Mutations in a minibinder designed against a copper-binding protein

The target was a copper-binding protein from Pseudomonadota, possibly a single domain of it.

Target sequence: MQRREMIAAGLALLIAIPAAHAQTRTSSVSGVVVKIDPSLAKITLKHGEIPNLHMEAMTMVFAVRDGAMLNGLKAGDKVRFEAEEINGAKTVTEIRSAR

Starting minibinder sequence: SPFISPETIEKLKKLEKEIEKAIETGNLSPEVVKKLQKEVEDLLKEDPDVKKFLKKILSKLGNKFADNEEANDLIFKLYSVIKKHDQ

Predicted starting complex, target first:
């Protein structure tokens, strides 16, 4: 009885390194594309909180690591993205359509 | 929300106006940016409860000047002071 329930709980414990994804230094953030400037490799995002940058939800212009990352995105698109400080600039490092 | 002193509230209001004026006048030289960063850092050292209010001020200004890349860069650099203070 108790041992069998513990074994089922024990299997849950053995599943146990979801902490690896929870401990990433970057956060996946929801946003909406406001505008895109592919020639300058810039994107304006209305975004949720960005915990790894200590930023509140707001609308800001971000650099992108590579202008090709913006291919297929347009104003109004819902996205998920990650951002970091690179060379003193807030930079989108991952971005994808959320639909 | 945390209580902060009236003196600290006044310092926060002055800082907000100073940042806003620097953006509006385009006076965003590296020297001005460093001065503003120092002011943020000094407020955080003086009263750590100001962090939440600073983030709200910066969010408000970021939204007001969302189309201004120099303003965005300043706002981000001021958030970076808060990030370093938390480390």
């Amino acid at each position: 009885m108790q041992r069998r329930e513990m074994i089922a709980a024990g299997l849950a414990l053995l599943i146990a390194i979801p902490a690896a994804h929870a401990q990433t230094r970057t956060s996946s953030v929801s946003g909406v594309v406001v505008k895109i400037d592919p020639s300058l490799a810039k994107i304006t995002l209305k975004h949720g909180e960005i915990p790894n940058l200590h930023m509140e939800a707001m609308t800001m212009v971000f650099a992108v690591r590579d202008g090709a990352m913006l291919n297929g995105l347009k104003a109004g698109d819902k996205v998920r993205f990650e951002a970091e400080e690179i060379n003193g600039a807030k930079t989108v490092t991952e971005i994808r359509s959320a639909r | 929300s945390p209580f902060i002193s009236p003196e600290t509230i006044e310092k926060l209001k002055k800082l907000e106006k100073e940042i806003e004026k620097a953006i509006e006048t385009g006076n965003l030289s590296p020297e001005v940016v460093k001065k503003l960063q120092k002011e943020v850092e000094d407020l955080l050292k003086e009263d750590p409860d100001v962090k939440k209010f600073l983030k709200k001020i910066l969010s408000k200004l970021g939204n007001k000047f969302a189309d201004n890349e120099e303003a965005n860069d300043l706002i981000f650099k001021l958030y970076s002071v808060i990030k370093k203070h938390d480390q």

None of these binders was made or assayed, and all structures and effects on binding are computed predictions.

1. The first candidate carried p.Lys38Gln, in helix 2 of the binder, where the lysine had no lasting contact with the target. With this mutation in place, the binder was predicted to roughly match the starting design, which remained the baseline. Gln38 also stayed clear of the target, so the loss of charge probably mattered little.

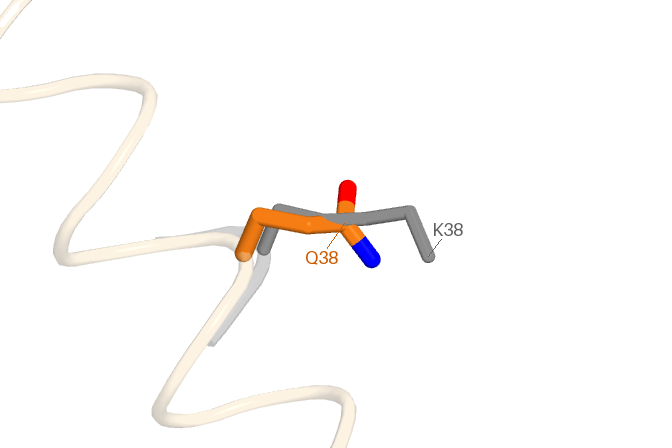
Close-up of p.Lys38Gln, with the old side chain gray and the new one orange; target residues, blue in these views, are too distant to be drawn here. In every panel, a dashed line is a polar contact in that particular model; the text goes by what most predictions agree on, which may be fewer bonds.

2. Mutation p.Ala66Val altered the binder loop between helices 3 and 4, where the alanine rested against target Thr59. The modelled complex formed more readily, and this candidate became the baseline. Val66 met the same threonine, while binder Glu69 stopped packing against target Lys42 but kept its salt bridge to it. The larger, branched side chain may have covered the threonine more fully than a lone methyl group could.

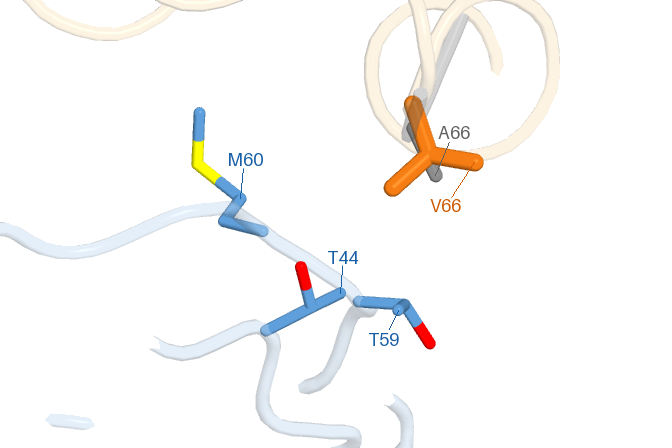
Close-up of p.Ala66Val with target Thr44, Thr59 and Met60.

3. Mutation p.Phe76Met replaced a ring in binder helix 4 that lay against target Met55, Glu85, Ala89 and Lys90. Predicted affinity fell sharply, and the baseline was kept. The variant could not be placed on the target with confidence. Methionine is hydrophobic too, which suggested that this site needed the broad, rigid shape of the ring as well as its nonpolar character.

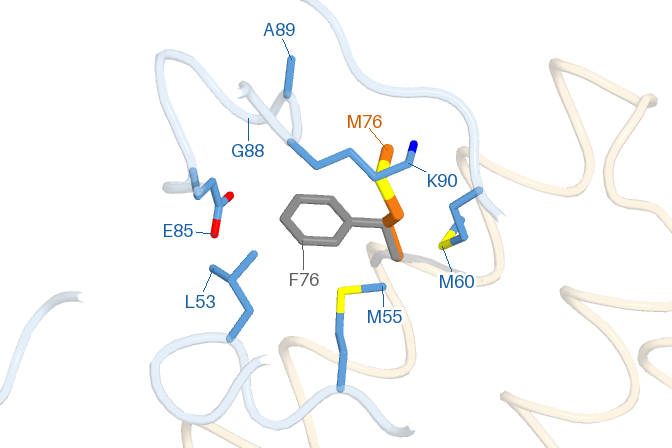
Close-up of p.Phe76Met, with the variant laid onto the earlier design's pose, among target Leu53, Met55, Met60, Glu85, Gly88, Ala89 and Lys90.

4. The next candidate combined p.Ser59Ala + p.Asp67Glu. Binder Ser59, in helix 3, had packed against target Glu56 and hydrogen-bonded to the backbone of target Ala57, while Asp67, in the following loop, had no stable partner. With both mutations in place, the binder was predicted to outbind the baseline, and it took over that role. Ala59 gave up the hydrogen bond but packed against target Glu56 and Met58. Glu67 formed a salt bridge with target Lys35, and another appeared between binder Asp73 and target Lys90. Glutamate's extra methylene plausibly brought its charge within reach of the lysine, and alanine suits both a helix and a methionine neighbour. Neither mutation was tried alone, so the gain belonged to the pair.

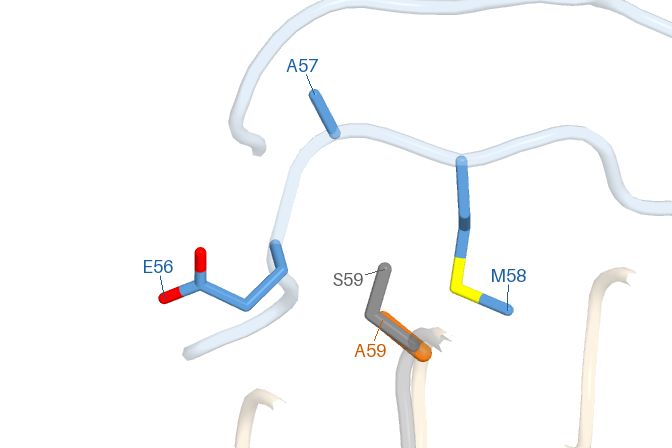
Close-up of p.Ser59Ala with target Glu56, Ala57 and Met58.

5. In p.Val66Ala + p.Ser80Asp, the binder's loop valine on target Thr59 reverted to alanine, and a helix 4 serine that only grazed target Glu85 was replaced. The complex was predicted to form far less readily, and both mutations were dropped. Ala66 still touched Thr59, but Asp80 put a negative charge close to Glu85. Binder Phe76 lost target Ala89 and binder Asp86 lost target His54, although binder Glu69 and Tyr79 gained packing against target Lys42 and Glu56, respectively. Repulsion between the carboxylates may have disturbed helix 4, adding to the probable cost of giving up the valine.

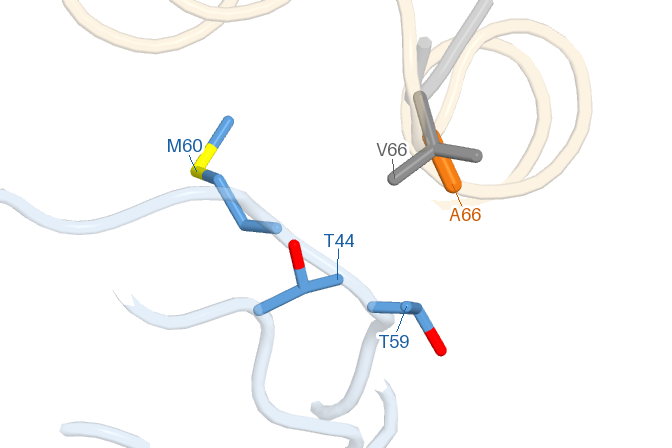
Close-up of p.Val66Ala with target Thr44, Thr59 and Met60.

6. Mutation p.Pro2Leu changed the binder's N-terminal loop, where the proline did not engage the target. Predicted affinity held about level, and the baseline stood. Leu2 found no partner either, as would be expected of a position outside the interface.

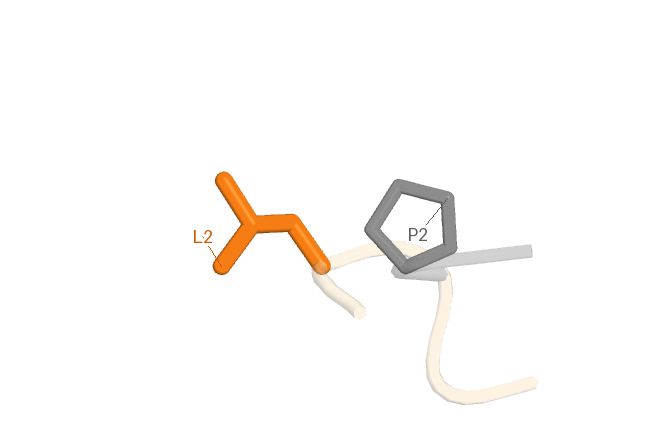
Close-up of p.Pro2Leu, with no target residue near enough to be drawn.

7. Mutation p.Lys55Met replaced a lysine in binder helix 3 that lay along His54 and Glu56 in a target loop. With it in place, the modelled binder fell far short of the baseline, which was retained. Met55 of the binder kept the contact with Glu56 but lost His54. Methionine is nearly as long as lysine but uncharged, so the positive charge may have been valuable beside the acidic Glu56, even though no salt bridge had been seen there.

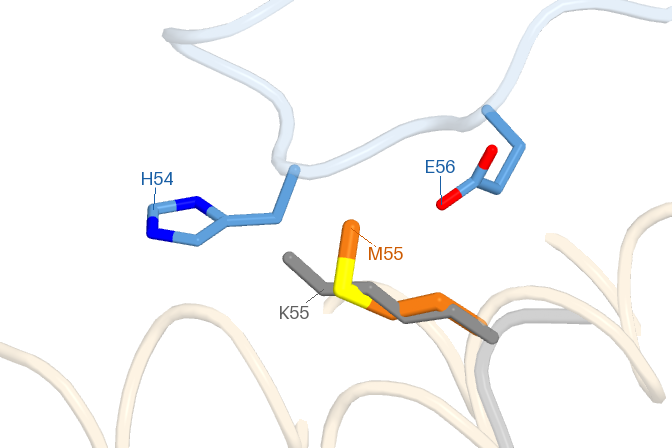
Close-up of p.Lys55Met with target His54 and Glu56.

8. The following candidate carried p.Asn63Gln + p.Glu69Met. Binder Asn63, in helix 3, had packed against target Met58 and hydrogen-bonded to the backbone of target Thr59, while Glu69, in helix 4, had formed a salt bridge with target Lys42. The computed complex formed much less readily, and the pair was set aside. No reliable binding arrangement emerged. Glutamine may have been too long to place its amide on the target backbone, and methionine could not pair with a lysine's charge, but the two effects could not be separated.

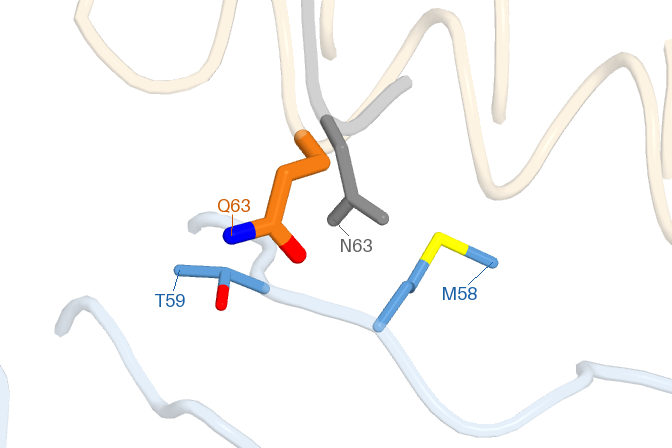
Close-up of p.Asn63Gln with target Met58 and Thr59.

9. Mutation p.Lys55Val was made at the helix 3 lysine that bordered target His54 and Glu56. Predicted affinity dropped steeply, leaving the baseline unchanged. Val55 touched only Glu56, and a new hydrogen bond from binder Lys51 to target His54 evidently did not compensate. Like methionine, valine lacked the positive charge, a plausible common cause; it is also shorter and less at home in a helix.

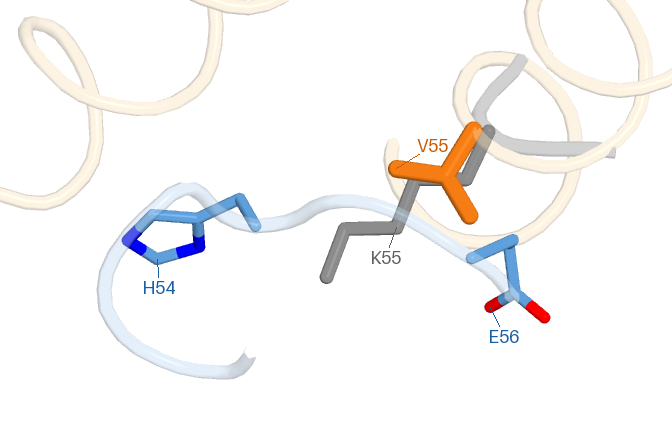
Close-up of p.Lys55Val with target His54 and Glu56.

10. The pair p.Glu69Ala + p.Asn72Pro altered the early part of binder helix 4. Glu69 had been salt-bridged to target Lys42, and Asn72 had packed against target Met60 and Val61 while hydrogen-bonding to the Val61 backbone. With these mutations in place, the binder was predicted to underperform the baseline by a wide margin, and neither was kept. Ala69 lost touch with the target, and Pro72 retained the packing without the hydrogen bond. The salt bridge from binder Asp73 to target Lys90 also disappeared, as did the contact of binder Phe76 with target Ala89. The missing polar interactions and distortion of the helix by proline could each have contributed.

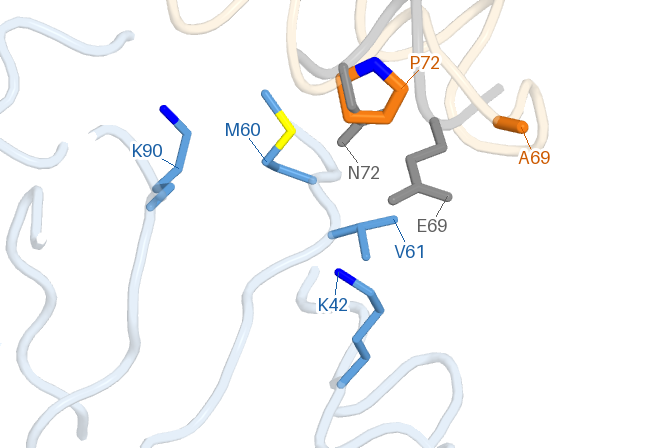
Close-up of p.Glu69Ala + p.Asn72Pro with target Lys42, Met60, Val61 and Lys90.

11. Mutations p.Tyr79His + p.Asp86Arg lay further along binder helix 4. Tyr79 had covered target His54, Met55 and Met58, and Asp86 had both packed against and hydrogen-bonded to His54. The complex formed far less readily in the prediction, so the baseline stayed. His79 reached only Met55, Arg86 made no persistent contact, and binder Asp73 lost its salt bridge to target Lys90. The smaller, more polar ring probably covered the methionine-rich surface less well, and both positions had let go of His54. The share due to each mutation remained unknown.

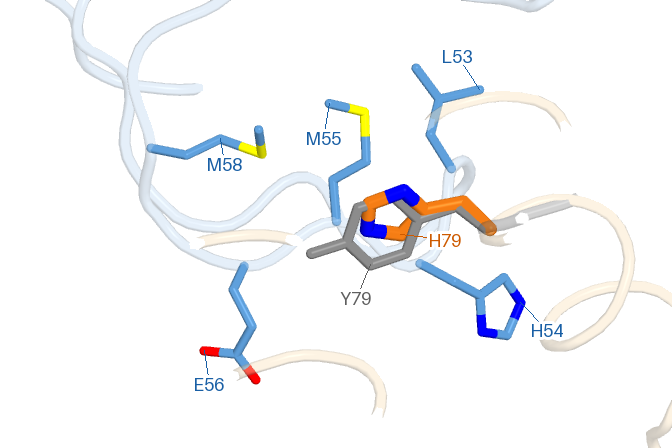
Close-up of p.Tyr79His with target Leu53, His54, Met55, Glu56 and Met58.

12. Mutation p.Lys55Phe put an aromatic ring in place of the binder lysine next to target His54 and Glu56. Predicted affinity fell heavily, and the mutation was discarded. The variant had no dependable position on the target. Flexible, branched and aromatic nonpolar side chains had all fared poorly here, which supported the inference that this polar loop preferred a long, positively charged partner.

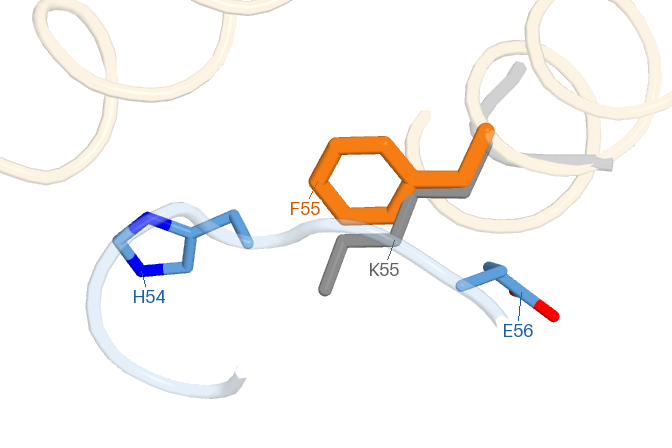
Close-up of p.Lys55Phe with target His54 and Glu56.

13. Mutation p.Lys17Glu reversed a charge in binder helix 1, at a residue with no regular target contact. With it in place, the modelled binder was about equal to the baseline, which was kept. Glu17 likewise stayed off the target, presumably too far away for the sign of its charge to matter.

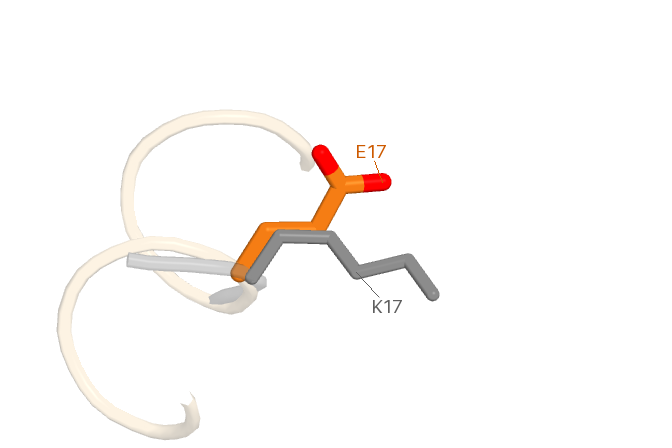
Close-up of p.Lys17Glu, with no target residue close enough to appear.

14. Mutation p.Ser80Met replaced the serine in binder helix 4 that just brushed target Glu85. The complex was predicted to form more readily, and this candidate became the new baseline. Met80 packed against target Leu53 and Glu85. Its long, neutral side chain probably filled space that serine had left open, reaching the hydrophobic leucine without the like charge that aspartate had brought to Glu85.

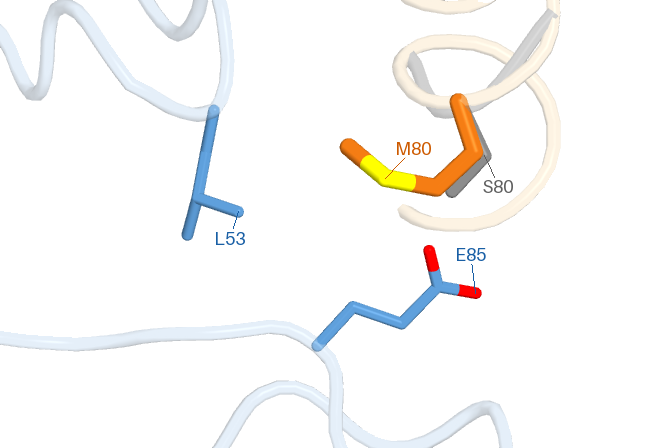
Close-up of p.Ser80Met, with the old binder laid onto the new pose, beside target Leu53 and Glu85.

15. Mutation p.Asp86Leu changed the residue near the end of binder helix 4 that hydrogen-bonded to and packed against target His54. Predicted affinity was essentially unchanged, and the baseline kept its aspartate. Leu86 preserved the packing without the hydrogen bond. Either that bond contributed little, or nonpolar contact with the histidine ring made up for it.

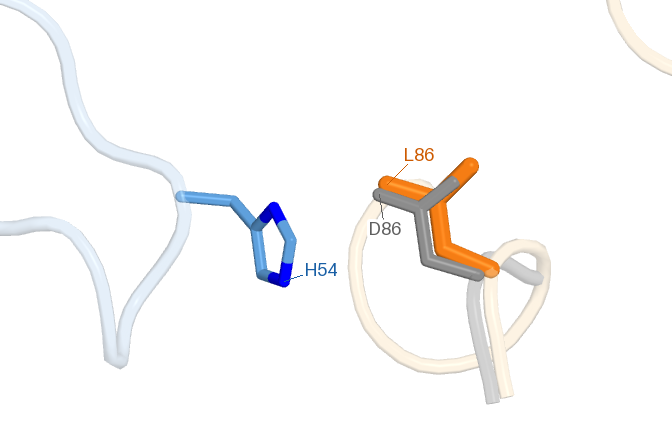
Close-up of p.Asp86Leu with target His54.

16. Mutation p.His85Glu affected the adjacent helix 4 position, where the binder's histidine had no sustained contact with the target. With it in place, the binder was predicted to perform much like the baseline, and the mutation was not adopted. The new glutamate made no steady contact either, probably because this position pointed away from the interface.

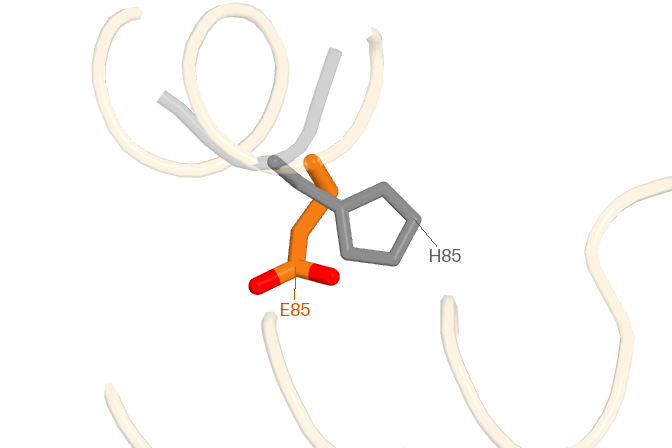
Close-up of p.His85Glu, with no target residue within drawing range.

17. The pair p.Ile75Pro + p.Phe76Lys changed the middle of binder helix 4. Ile75 had rested on target Met60, and Phe76 on target Met55, Glu85, Ala89 and Lys90. The modelled complex formed far less readily, and the baseline was retained. The binder could no longer be positioned with confidence. Proline may have bent the helix, while lysine replaced a nonpolar ring with a flexible, charged chain. The earlier methionine variant suggested that losing Phe76 could have been enough, so the proline's own effect was unresolved.

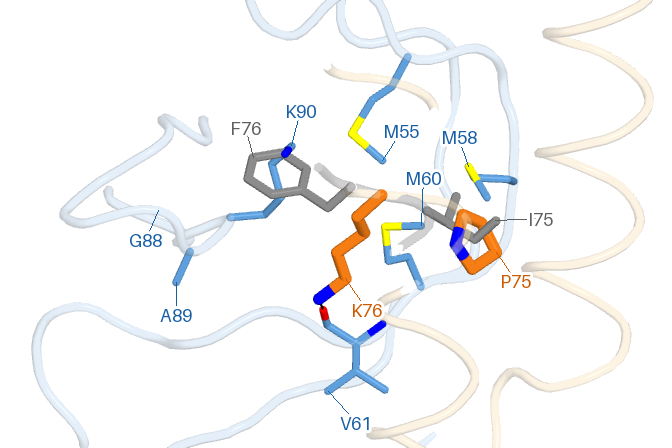
Close-up of p.Ile75Pro + p.Phe76Lys with target Met55, Met58, Met60, Val61, Gly88, Ala89 and Lys90.

The best design overall was candidate 14, carrying p.Ser59Ala + p.Ala66Val + p.Asp67Glu + p.Ser80Met. It was predicted to bind far better than the starting design, with a confidently modelled interface.

Final minibinder sequence: SPFISPETIEKLKKLEKEIEKAIETGNLSPEVVKKLQKEVEDLLKEDPDVKKFLKKILAKLGNKFVENEEANDLIFKLYMVIKKHDQ

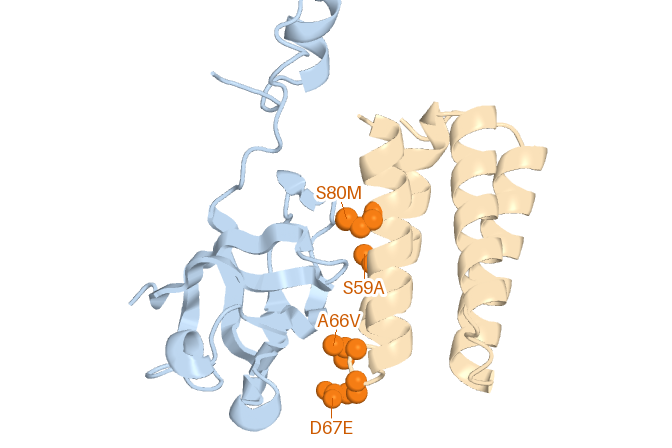
The whole final complex, with the target pale blue, the binder pale orange and the side chains that differ from the start as orange spheres.

The predictions favored a binder whose helices 3 and 4 and connecting loop covered the target from Leu53 to Val61, along with Glu85, Ala89 and Lys90. At the centre, they favored a phenylalanine ring at binder position 76, flanked by Ile75 on target Met60 and Tyr79 on target His54, Met55 and Met58. Larger neutral side chains improved predicted binding at two lightly packed sites: Val66 on target Thr59, and Met80 on target Leu53 and Glu85. A small alanine was accommodated at binder position 59, beside target Met58.

Around this core, the favored design kept binder Lys55 beside target His54 and Glu56, and set the acidic Glu67, Glu69 and Asp73 against target Lys35, Lys42 and Lys90, respectively. Binder Asn63 and Asn72 hydrogen-bonded to the target backbone at Thr59 and Val61. Of these polar residues, only Lys55 was changed in isolation. At the edge, binder position 86 accepted aspartate or leucine against target His54, and the changes tried at positions 2, 17, 38 and 85 made little difference.

The predictions most clearly disfavored a nonpolar residue at binder position 55 and the loss of the ring at 76. On the weaker evidence of paired mutations, they also argued against an acid at 80, histidine at 79, proline within helix 4, and removal of the Glu69 charge or either backbone-binding asparagine.